Sequence variants of an antibody Fv modelled against a PapB/FocB family regulator

The target was a PapB/FocB family fimbrial expression transcriptional regulator from Escherichia coli.

Target sequence: MKLDEYIIDDRQNYSFPITRKGKITAGALPEEHFWLLIDISPIYSEKLIKAMQEHLVYGIPRKEVCEKHRVSNSYLSTGLNKLYHVNRTILKIISFYHEAKENS

Starting Fv, numbered sequentially along each chain: VH: QITLKESGPTLVKPTQTLTLTCSFSGFSNSFRFLTAGWIRQPPGKALEWLALIRLAITEGHTTSLKTRLTISKDTSKNQVVLTMTNMDPVDTATYYCARHNQLSESQGPTVIIWGQGTTVTVSS VL: ELVLTQPPSVSAAPGQKVTISCSGSSSNIGSYGVSWYQQLPGTAPKLLIYDNNKRPSGIPDRFSGSKSGTSATLGITGLQTGDEADYYCGTHDSSTGETVFGGGTELTVL

Structure prediction before any mutation:
């Protein structure tokens, strides 16, 4: 598991490319991080996964990935939202370990 | 035109462990993208889904056999390996490698491509 | 016990029409698209229909599918002797997280 790569020292504010709602900035997601998020997600469509990779990892605009991979904008949004939910859950898990360290 | 080829023993004895390998070829995307699994069919009987492995380490197994099944994916060899412990004559079947995909939003993961199958007999 | 139920056999004459049913539940057919597979004698299954009624490239339009509630139907028109095969329905089941198949239907063309 690569979760340890994202554990933040409690004395440092580590900024990861993730917003408050767990959204991920286009082009900012490391490739290995992307694969692990997809792997534990309910997303199985190879076409959608490739479109999401190009958008999240390589920063290609939504319109272009949708045209290239013949994925509707709504389908891409559904996939991105599922991945954001997975990522948000992971952030809460990390916070639990961080909080337990601080509050004991 | 992705092709799947099963390999492994055709005869095993009861209690032995079966190891089957599925080799993938002909794919245009990285092997990493492919979700793969195994399905078996006893002689004259219905298809039974066994297991799948996703892009990295996430796997699913049929509940009735999950303690006996292991599935792994070797991206350097483009292979998926099924291991099934404690074989019994009732496990005699044709074993199919299969590629899973979700072809539309409303469908769950679906088997889209089957290998030719390999017949495994479990007998003394 | 099978999660999806199919008739064990159907038959019809060349040129005629046949339908094959697949009955499930809300956790499978009621929630997810249904696929159909053709298994010719001595061969591996082949995807015939996905997402209830869609045909992959190369499948003739005399093969059709539909779904109503927790039941799905495969239709075959213009029957040919080469259509003699076993036909399986399959789908995802949310209660187990597994892929499930019907028991199969043997089609005989008389």
């Amino acid at each position: 598991m690569k979760l340890d790569e994202y554990i933040i020292d409690d004395r440092q504010n580590y900024s990861f490319p993730i917003t408050r709602k767990g959204k991920i900035t286009a082009g900012a997601l490391p490739e290995e991080h992307f694969w692990l998020l997809i792997d534990i997600s309910p997303i199985y469509s190879e076409k959608l996964i490739k479109a999401m990779q190009e958008h999240l990892v390589y920063g290609i605009p939504r319109k272009e990935v949708c045209e290239k991979h013949r994925v509707s904008n709504s389908y891409l949004s559904t996939g991105l939202n599922k991945l954001y939910h997975v990522n948000r859950t992971i952030l809460k898990i990390i916070s639990f370990y961080h909080e337990a360290k601080e509050n004991s | 035109q992705i092709t799947l080829k099963e390999s492994g023993p055709t005869l095993v004895k009861p209690t032995q462990t079966l190891t089957l390998t599925c080799s993938f070829s002909g794919f245009s995307n990285s092997f990493r993208f492919l979700t793969a699994g195994w399905i078996r069919q006893p002689p004259g009987k219905a298809l039974e889904w066994l297991a799948l492995i996703r892009l990295a380490i996430t796997e699913g197994h049929t509940t009735s056999l999950k303690t006996r099944l292991t599935i792994s994916k070797d991206t350097s060899k483009n292979q998926v390996v099924l291991t099934m412990t404690n074989m019994d004559p009732v496990d005699t079947a044709t074993y199919y490698c299969a590629r899973h995909n979700q072809l539309s939003e409303s469908q769950g993961p679906t088997v889209i491509i089957w290998g030719q199958g390999t017949t495994v007999t479990v007998s003394s | 016990e099978l999660v999806l139920t199919q008739p064990p056999s159907v038959s019809a004459a060349p040129g005629q029409k046949v339908t094959i049913s697949c009955s499930g539940s809300s956790s499978n057919i009621g929630s997810y698209g249904v696929s159909w597979y053709q298994q010719l004698p001595g061969t591996a299954p082949k995807l015939l229909i996905y997402d209830n009624n869609k045909r992959p490239s190369g499948i003739p339009d005399r093969f059709s599918g539909s779904k109503s509630g927790t039941s799905a139907t495969l239709g075959i028109t213009g029957l040919q002797t080469g259509d003699e095969a076993d036909y399986y329905c399959g789908t995802h089941d949310s209660s187990t997280g597994e892929t499930v198949f019907g028991g199969g239907t043997e089609l005989t063309v008389l």

All structures and all shifts in binding described here were computed, and none was confirmed by measurement.

Round 1 introduced heavy-chain I57G in CDR-H2, where Ile57 had hydrogen-bonded through its backbone to target Asp39. According to the model, I57G likely enhanced binding, and the variant became the running best. Gly57 kept the backbone bond, while heavy-chain Ala56 gained contact with target Trp35 and heavy-chain Thr58 lost a bond to the Asp39 backbone. A backbone bond needs no side chain, and glycine may have let the loop settle more comfortably against the target.

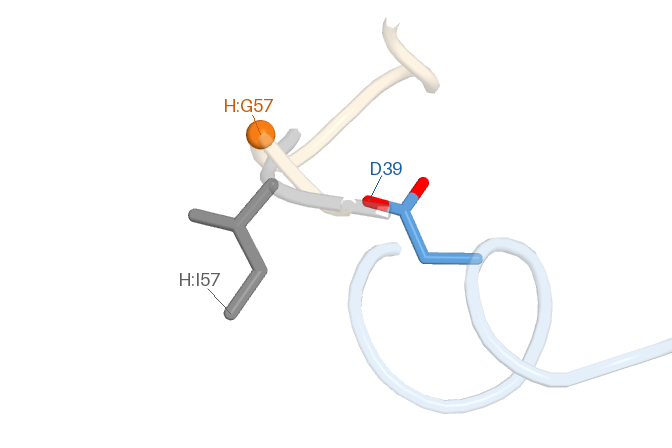
Heavy-chain I57G beside target Asp39, with the old side chain in gray, the new residue in orange and the target in blue. Throughout, dashed lines are the polar contacts of just the one model drawn; the text follows the consensus of the predictions, so the two can differ.

Round 2 combined heavy-chain F33Q and R54G. Phe33 in CDR-H1 had rested against target Trp35, Ile49, Lys50 and Gln53. Arg54 in CDR-H2 had hydrogen-bonded to the target backbone at Ile38, Asp39, Ser41 and Ile43, and lay against Asp39 and Tyr44. The prediction flagged the pair as probably far looser than the running best. The Fv could no longer be placed reliably. Losing either the aromatic surface or the hydrogen-bond network could account for this, and their effects were not separated.

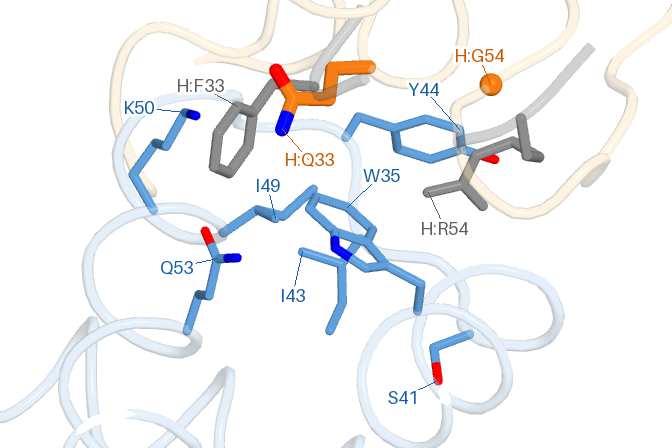
Heavy-chain F33Q and R54G with target Trp35, Ser41, Ile43, Tyr44, Ile49, Lys50 and Gln53.

Round 3 paired heavy-chain R32I with G57H. Arg32 in CDR-H1 had formed a salt bridge with target Glu32 and leaned on Trp35, while Gly57 had made its backbone bond to target Asp39. All told, the variant was predicted to bind much more weakly than the running best. No dependable binding geometry emerged. Isoleucine cannot form a salt bridge, and histidine may have disturbed the CDR-H2 loop, but neither change could be blamed alone.

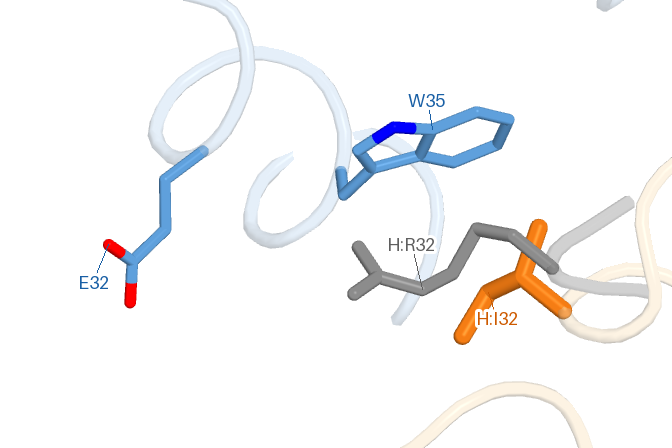
Heavy-chain R32I with target Glu32 and Trp35.

Round 4 made the adjacent heavy-chain changes L55A and A56D in CDR-H2. Leu55 had contacted target Trp35 and Ile49, Ala56 had contacted target Trp35, Leu36 and Asp39, and both had made backbone bonds to Asp39. The variant showed greatly reduced predicted binding relative to the running best. Its position on the target was uncertain. Plausibly, the shorter side chain at 55 gave up hydrophobic contact, while the carboxylate at 56 was repelled by Asp39.

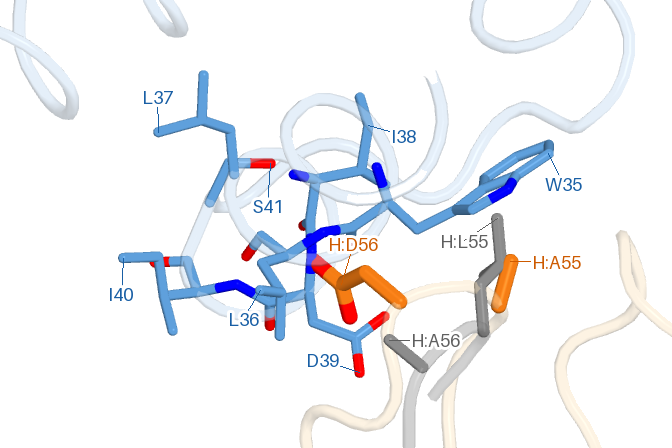
Heavy-chain L55A and A56D, laid onto the earlier design's pose, with target residues Trp35 through Ser41.

Round 5 introduced heavy-chain R32L and G57K, replacing the arginine that met target Glu32 and Trp35 and the glycine bonded to target Asp39. With both in place, the target was expected to be engaged far worse than by the running best. The model gave no trustworthy arrangement of the complex. As in round 3, an aliphatic residue at 32 arrived with a larger residue at 57, so the cost could have come from either loop.

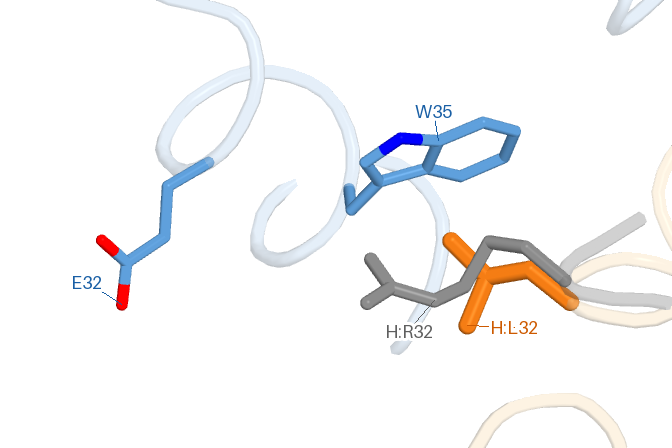
Heavy-chain R32L with target Glu32 and Trp35.

Round 6 tested heavy-chain L55H, at the leucine that lay against target Trp35 and Ile49 and bonded through its backbone to Asp39. From what the model said, L55H likely enhanced binding, and it was carried forward with I57G. His55 retained the Trp35 contact and the backbone bond, and touched target Ile38 in place of Ile49. The flat imidazole ring may have fitted beside the tryptophan better than the branched leucine did.

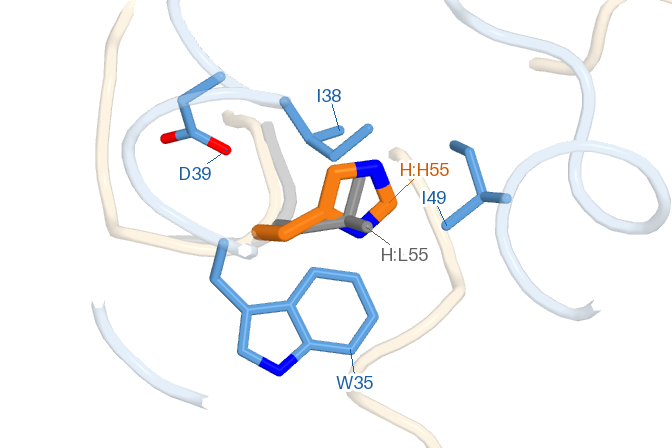
Heavy-chain L55H with target Trp35, Ile38, Asp39 and Ile49.

Round 7 made heavy-chain H55A, removing the ring that sat against target Trp35 and Ile38. The model flagged H55A as probably much looser than the running best. Ala55 still touched Trp35 and kept the backbone bond to target Asp39, but did not reach Ile38. This suggested that the position needed enough side chain to fill the space, and that alanine at 55 could have contributed to the result of round 4.

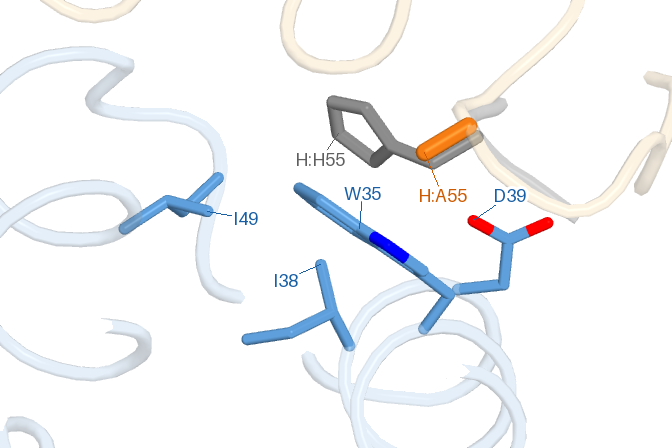
Heavy-chain H55A with target Trp35, Ile38, Asp39 and Ile49.

Round 8 introduced heavy-chain R54S, at the arginine that bonded to the backbone of target Ile38, Asp39, Ser41 and Ile43. Overall, the R54S variant was computed to bind far more weakly than the running best. It had no well-defined placement. A guanidinium group can donate hydrogen bonds to several backbone carbonyls at once, and serine presumably lacked both the reach and the donors to stand in for it.

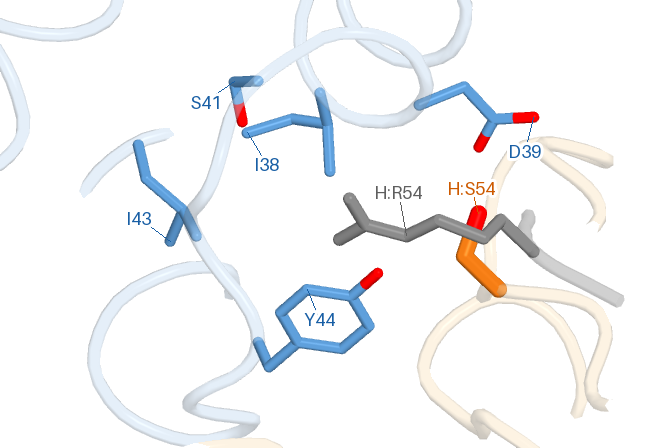
Heavy-chain R54S, laid onto the earlier design's pose, with target Ile38, Asp39, Ser41, Ile43 and Tyr44.

Round 9 tested heavy-chain T58Y in CDR-H2. Thr58 had sat against target Asp39, hydrogen-bonding to it through both backbone and side chain. The T58Y variant showed sharply reduced binding in the model compared with the running best. The complex was too uncertain for new contacts to be read. Tyrosine also carries a hydroxyl, but at the far end of a large ring, which probably forfeited the short-range bond and crowded the loop.

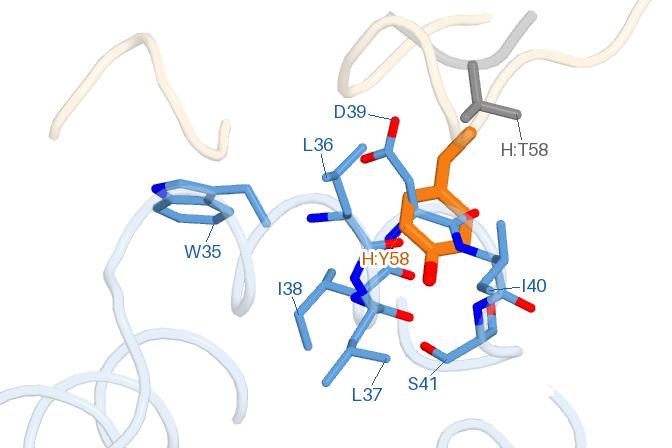
Heavy-chain T58Y, laid onto the earlier design's pose, with target residues Trp35 through Ser41.

Round 10 combined heavy-chain N29D in CDR-H1 with R99Y in CDR-H3. Asn29 had touched target Lys50, and Arg99 had formed a salt bridge with target Glu46. With these changes in place, the target was predicted to be engaged better than by the running best, and both were kept. Asp29 added a salt bridge to its contact with Lys50, while Tyr99 lay against Glu46 and hydrogen-bonded to it. Heavy-chain Thr35 lost contact with target Tyr44, and heavy-chain Gln102 lost its bond to that residue's backbone. The new charge pair, the fit of the tyrosine or both apparently outweighed the losses, but neither change was tested alone.

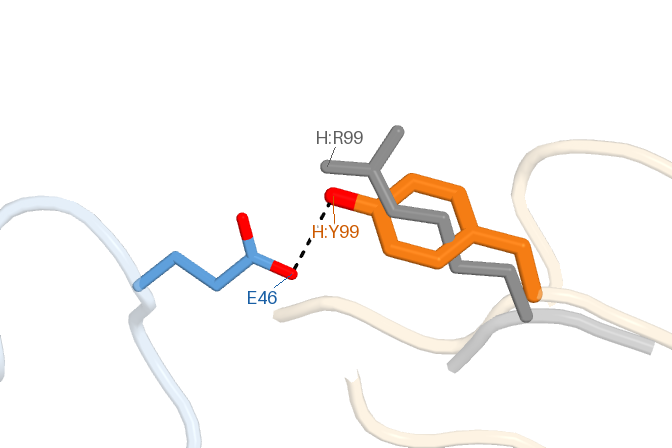
Heavy-chain R99Y with target Glu46.

Round 11 introduced heavy-chain G60I in CDR-H2, where the glycine had made no consistent contact with the target. By the model's account, G60I likely had no appreciable effect on binding, and it was not retained. Ile60 only grazed target Tyr44, and heavy-chain His55 gained contact with target Ile49. These additions were apparently too marginal to matter.

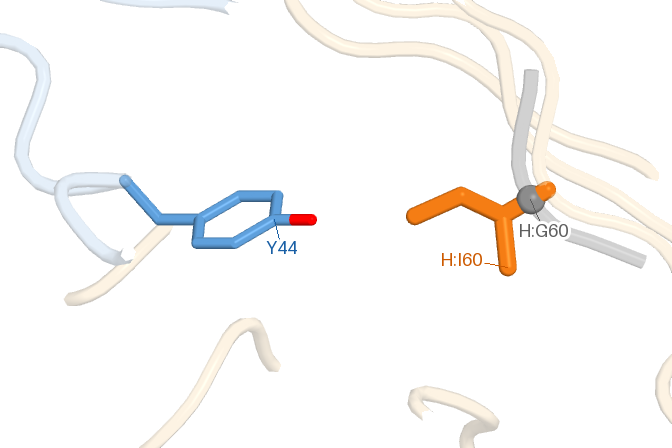
Heavy-chain G60I with target Tyr44.

Round 12 made heavy-chain S106D in CDR-H3, at a serine with no stable partner on the target. The prediction marked S106D as probably indistinguishable from the running best, which stayed as it was. Asp106 likewise found no lasting contact, so the added charge probably sat outside the interface.

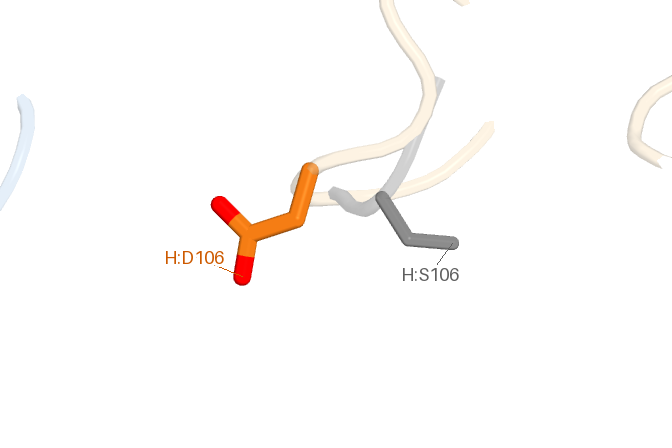
Heavy-chain S106D, with no target residue close enough to be drawn.

Round 13 tested heavy-chain R54Y, again at the arginine that bonded to the target backbone between Ile38 and Ile43 and lay against Asp39 and Tyr44. All told, the R54Y variant was expected to bind much more weakly than the running best. No reliable docked structure was obtained. Taken with the serine and glycine variants, this suggested that bulk and a single hydroxyl could not replace the array of donors on arginine.

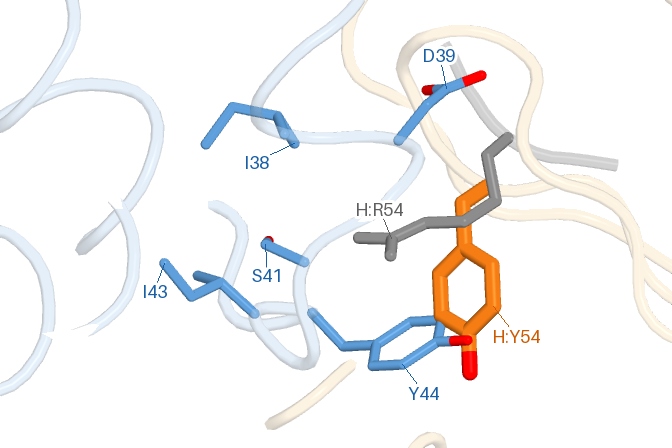
Heavy-chain R54Y, laid onto the earlier design's pose, with target Ile38, Asp39, Ser41, Ile43 and Tyr44.

Round 14 introduced heavy-chain N101R in CDR-H3. Asn101 had rested on target Glu46 and hydrogen-bonded to its backbone. The N101R variant showed a large drop in predicted binding from the running best. The model could not settle on a binding mode. Although arginine might seem a natural partner for glutamate, it was probably too long for a position where a compact amide reached the target backbone.

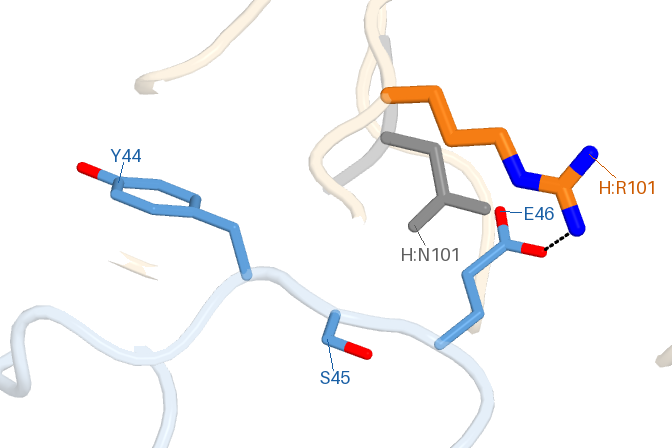
Heavy-chain N101R with target Tyr44, Ser45 and Glu46.

Round 15 paired heavy-chain R32Y with E105Q. Arg32 had met target Glu32 and Trp35, and Glu105 in CDR-H3 had lain against target Tyr75. With the pair in place, the modelled target was engaged worse than by the running best. Tyr32 kept contact with Trp35 and Gln105 with Tyr75, but the salt bridge to Glu32 was gone. That loss was the most evident explanation, although a contribution from E105Q could not be excluded.

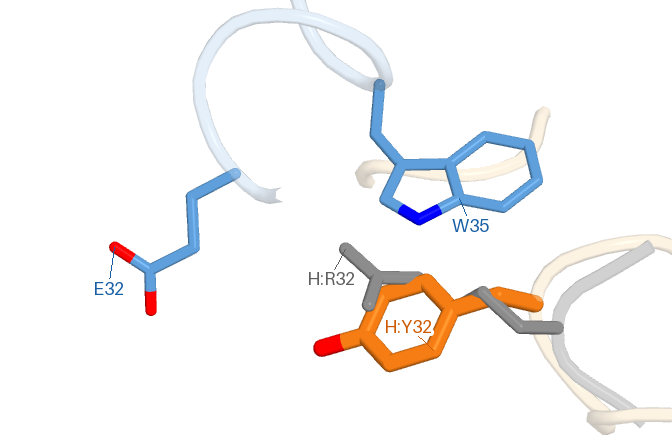
Heavy-chain R32Y with target Glu32 and Trp35.

Round 16 made heavy-chain H55K, at the histidine that touched target Trp35 and Ile38 and made a backbone bond to Asp39. The model indicated that H55K likely diminished binding greatly relative to the running best. The orientation of the Fv was left unresolved. A flexible, charged side chain probably suited this largely nonpolar patch poorly, whereas leucine and histidine had both offered compact bulk.

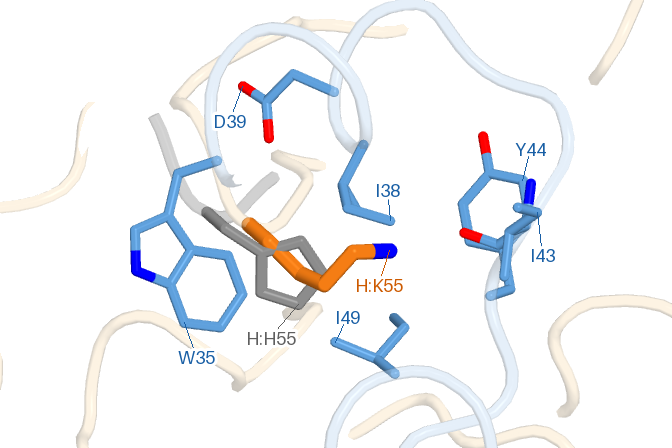
Heavy-chain H55K, laid onto the earlier design's pose, with target Trp35, Ile38, Asp39, Ile43, Tyr44 and Ile49.

Round 17 tested heavy-chain A56H. Ala56 had nestled against target Trp35, Leu36 and Asp39, with a backbone bond to Asp39. The calculation flagged A56H as probably looser than the running best. His56 kept those contacts and added a hydrogen bond to target Glu32. Heavy-chain Arg54 gained a bond to target Tyr44, while heavy-chain Phe33 lost contact with target Gln53. The contacts did not readily explain the decline, though the larger residue may have shifted the overall fit.

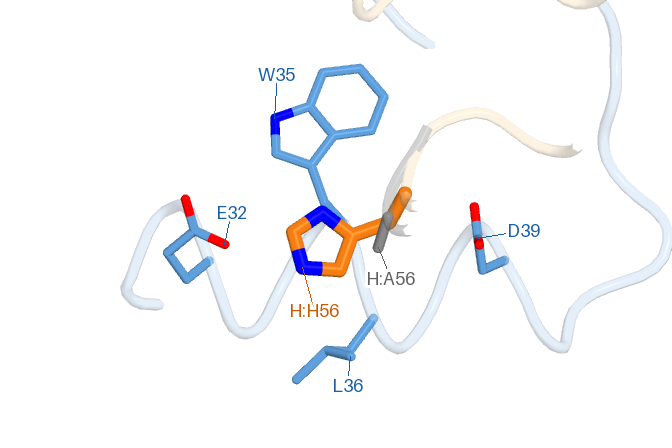
Heavy-chain A56H with target Glu32, Trp35, Leu36 and Asp39.

The best design overall was that of round 10, carrying heavy-chain N29D, L55H, I57G and R99Y. Its predicted binding ranked far above that of the starting Fv, and its interface was modelled with confidence.

Final sequence: VH: QITLKESGPTLVKPTQTLTLTCSFSGFSDSFRFLTAGWIRQPPGKALEWLALIRHAGTEGHTTSLKTRLTISKDTSKNQVVLTMTNMDPVDTATYYCAYHNQLSESQGPTVIIWGQGTTVTVSS VL: ELVLTQPPSVSAAPGQKVTISCSGSSSNIGSYGVSWYQQLPGTAPKLLIYDNNKRPSGIPDRFSGSKSGTSATLGITGLQTGDEADYYCGTHDSSTGETVFGGGTELTVL

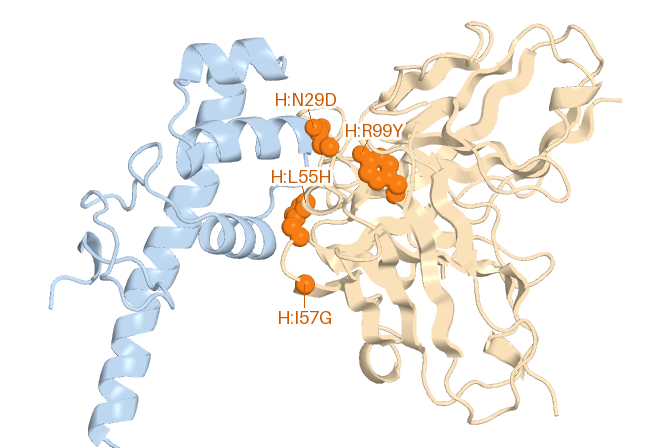
The whole final complex, with the target in pale blue, the Fv in pale orange and the side chains that differ from the start as orange spheres.

Taken together, the predictions favored an interface carried by the heavy chain, with CDR-H2 gathered around target Asp39. Its best-supported side chains were Arg54, donating hydrogen bonds to the target backbone, and His55, supplying compact bulk against target Trp35 and Ile38. Small residues were preferred next to them, with Ala56, Gly57 and Thr58 all bonding to Asp39 through the backbone and Thr58 adding its hydroxyl.

In CDR-H1, the favored design set aromatic Phe33 against target Trp35, Ile49, Lys50 and Gln53, and matched heavy-chain Asp29 and Arg32 to the opposite charges of target Lys50 and Glu32. In CDR-H3, Tyr99 and the short amide of Asn101 hydrogen-bonded to target Glu46, while heavy-chain Gln102, Pro109 and Glu105 covered target Tyr44, Ser45 and Tyr75. The preferences at heavy-chain positions 29, 32, 33 and 99 rested on paired changes and were therefore less certain.

The predictions disfavored replacing heavy-chain Arg54, placing a very small residue or a lysine at 55, enlarging 56, 58 or 101, and every variant that gave up the salt bridge at 32. The changes at heavy-chain positions 60 and 106, at or beyond the edge of the interface, offered no predicted benefit.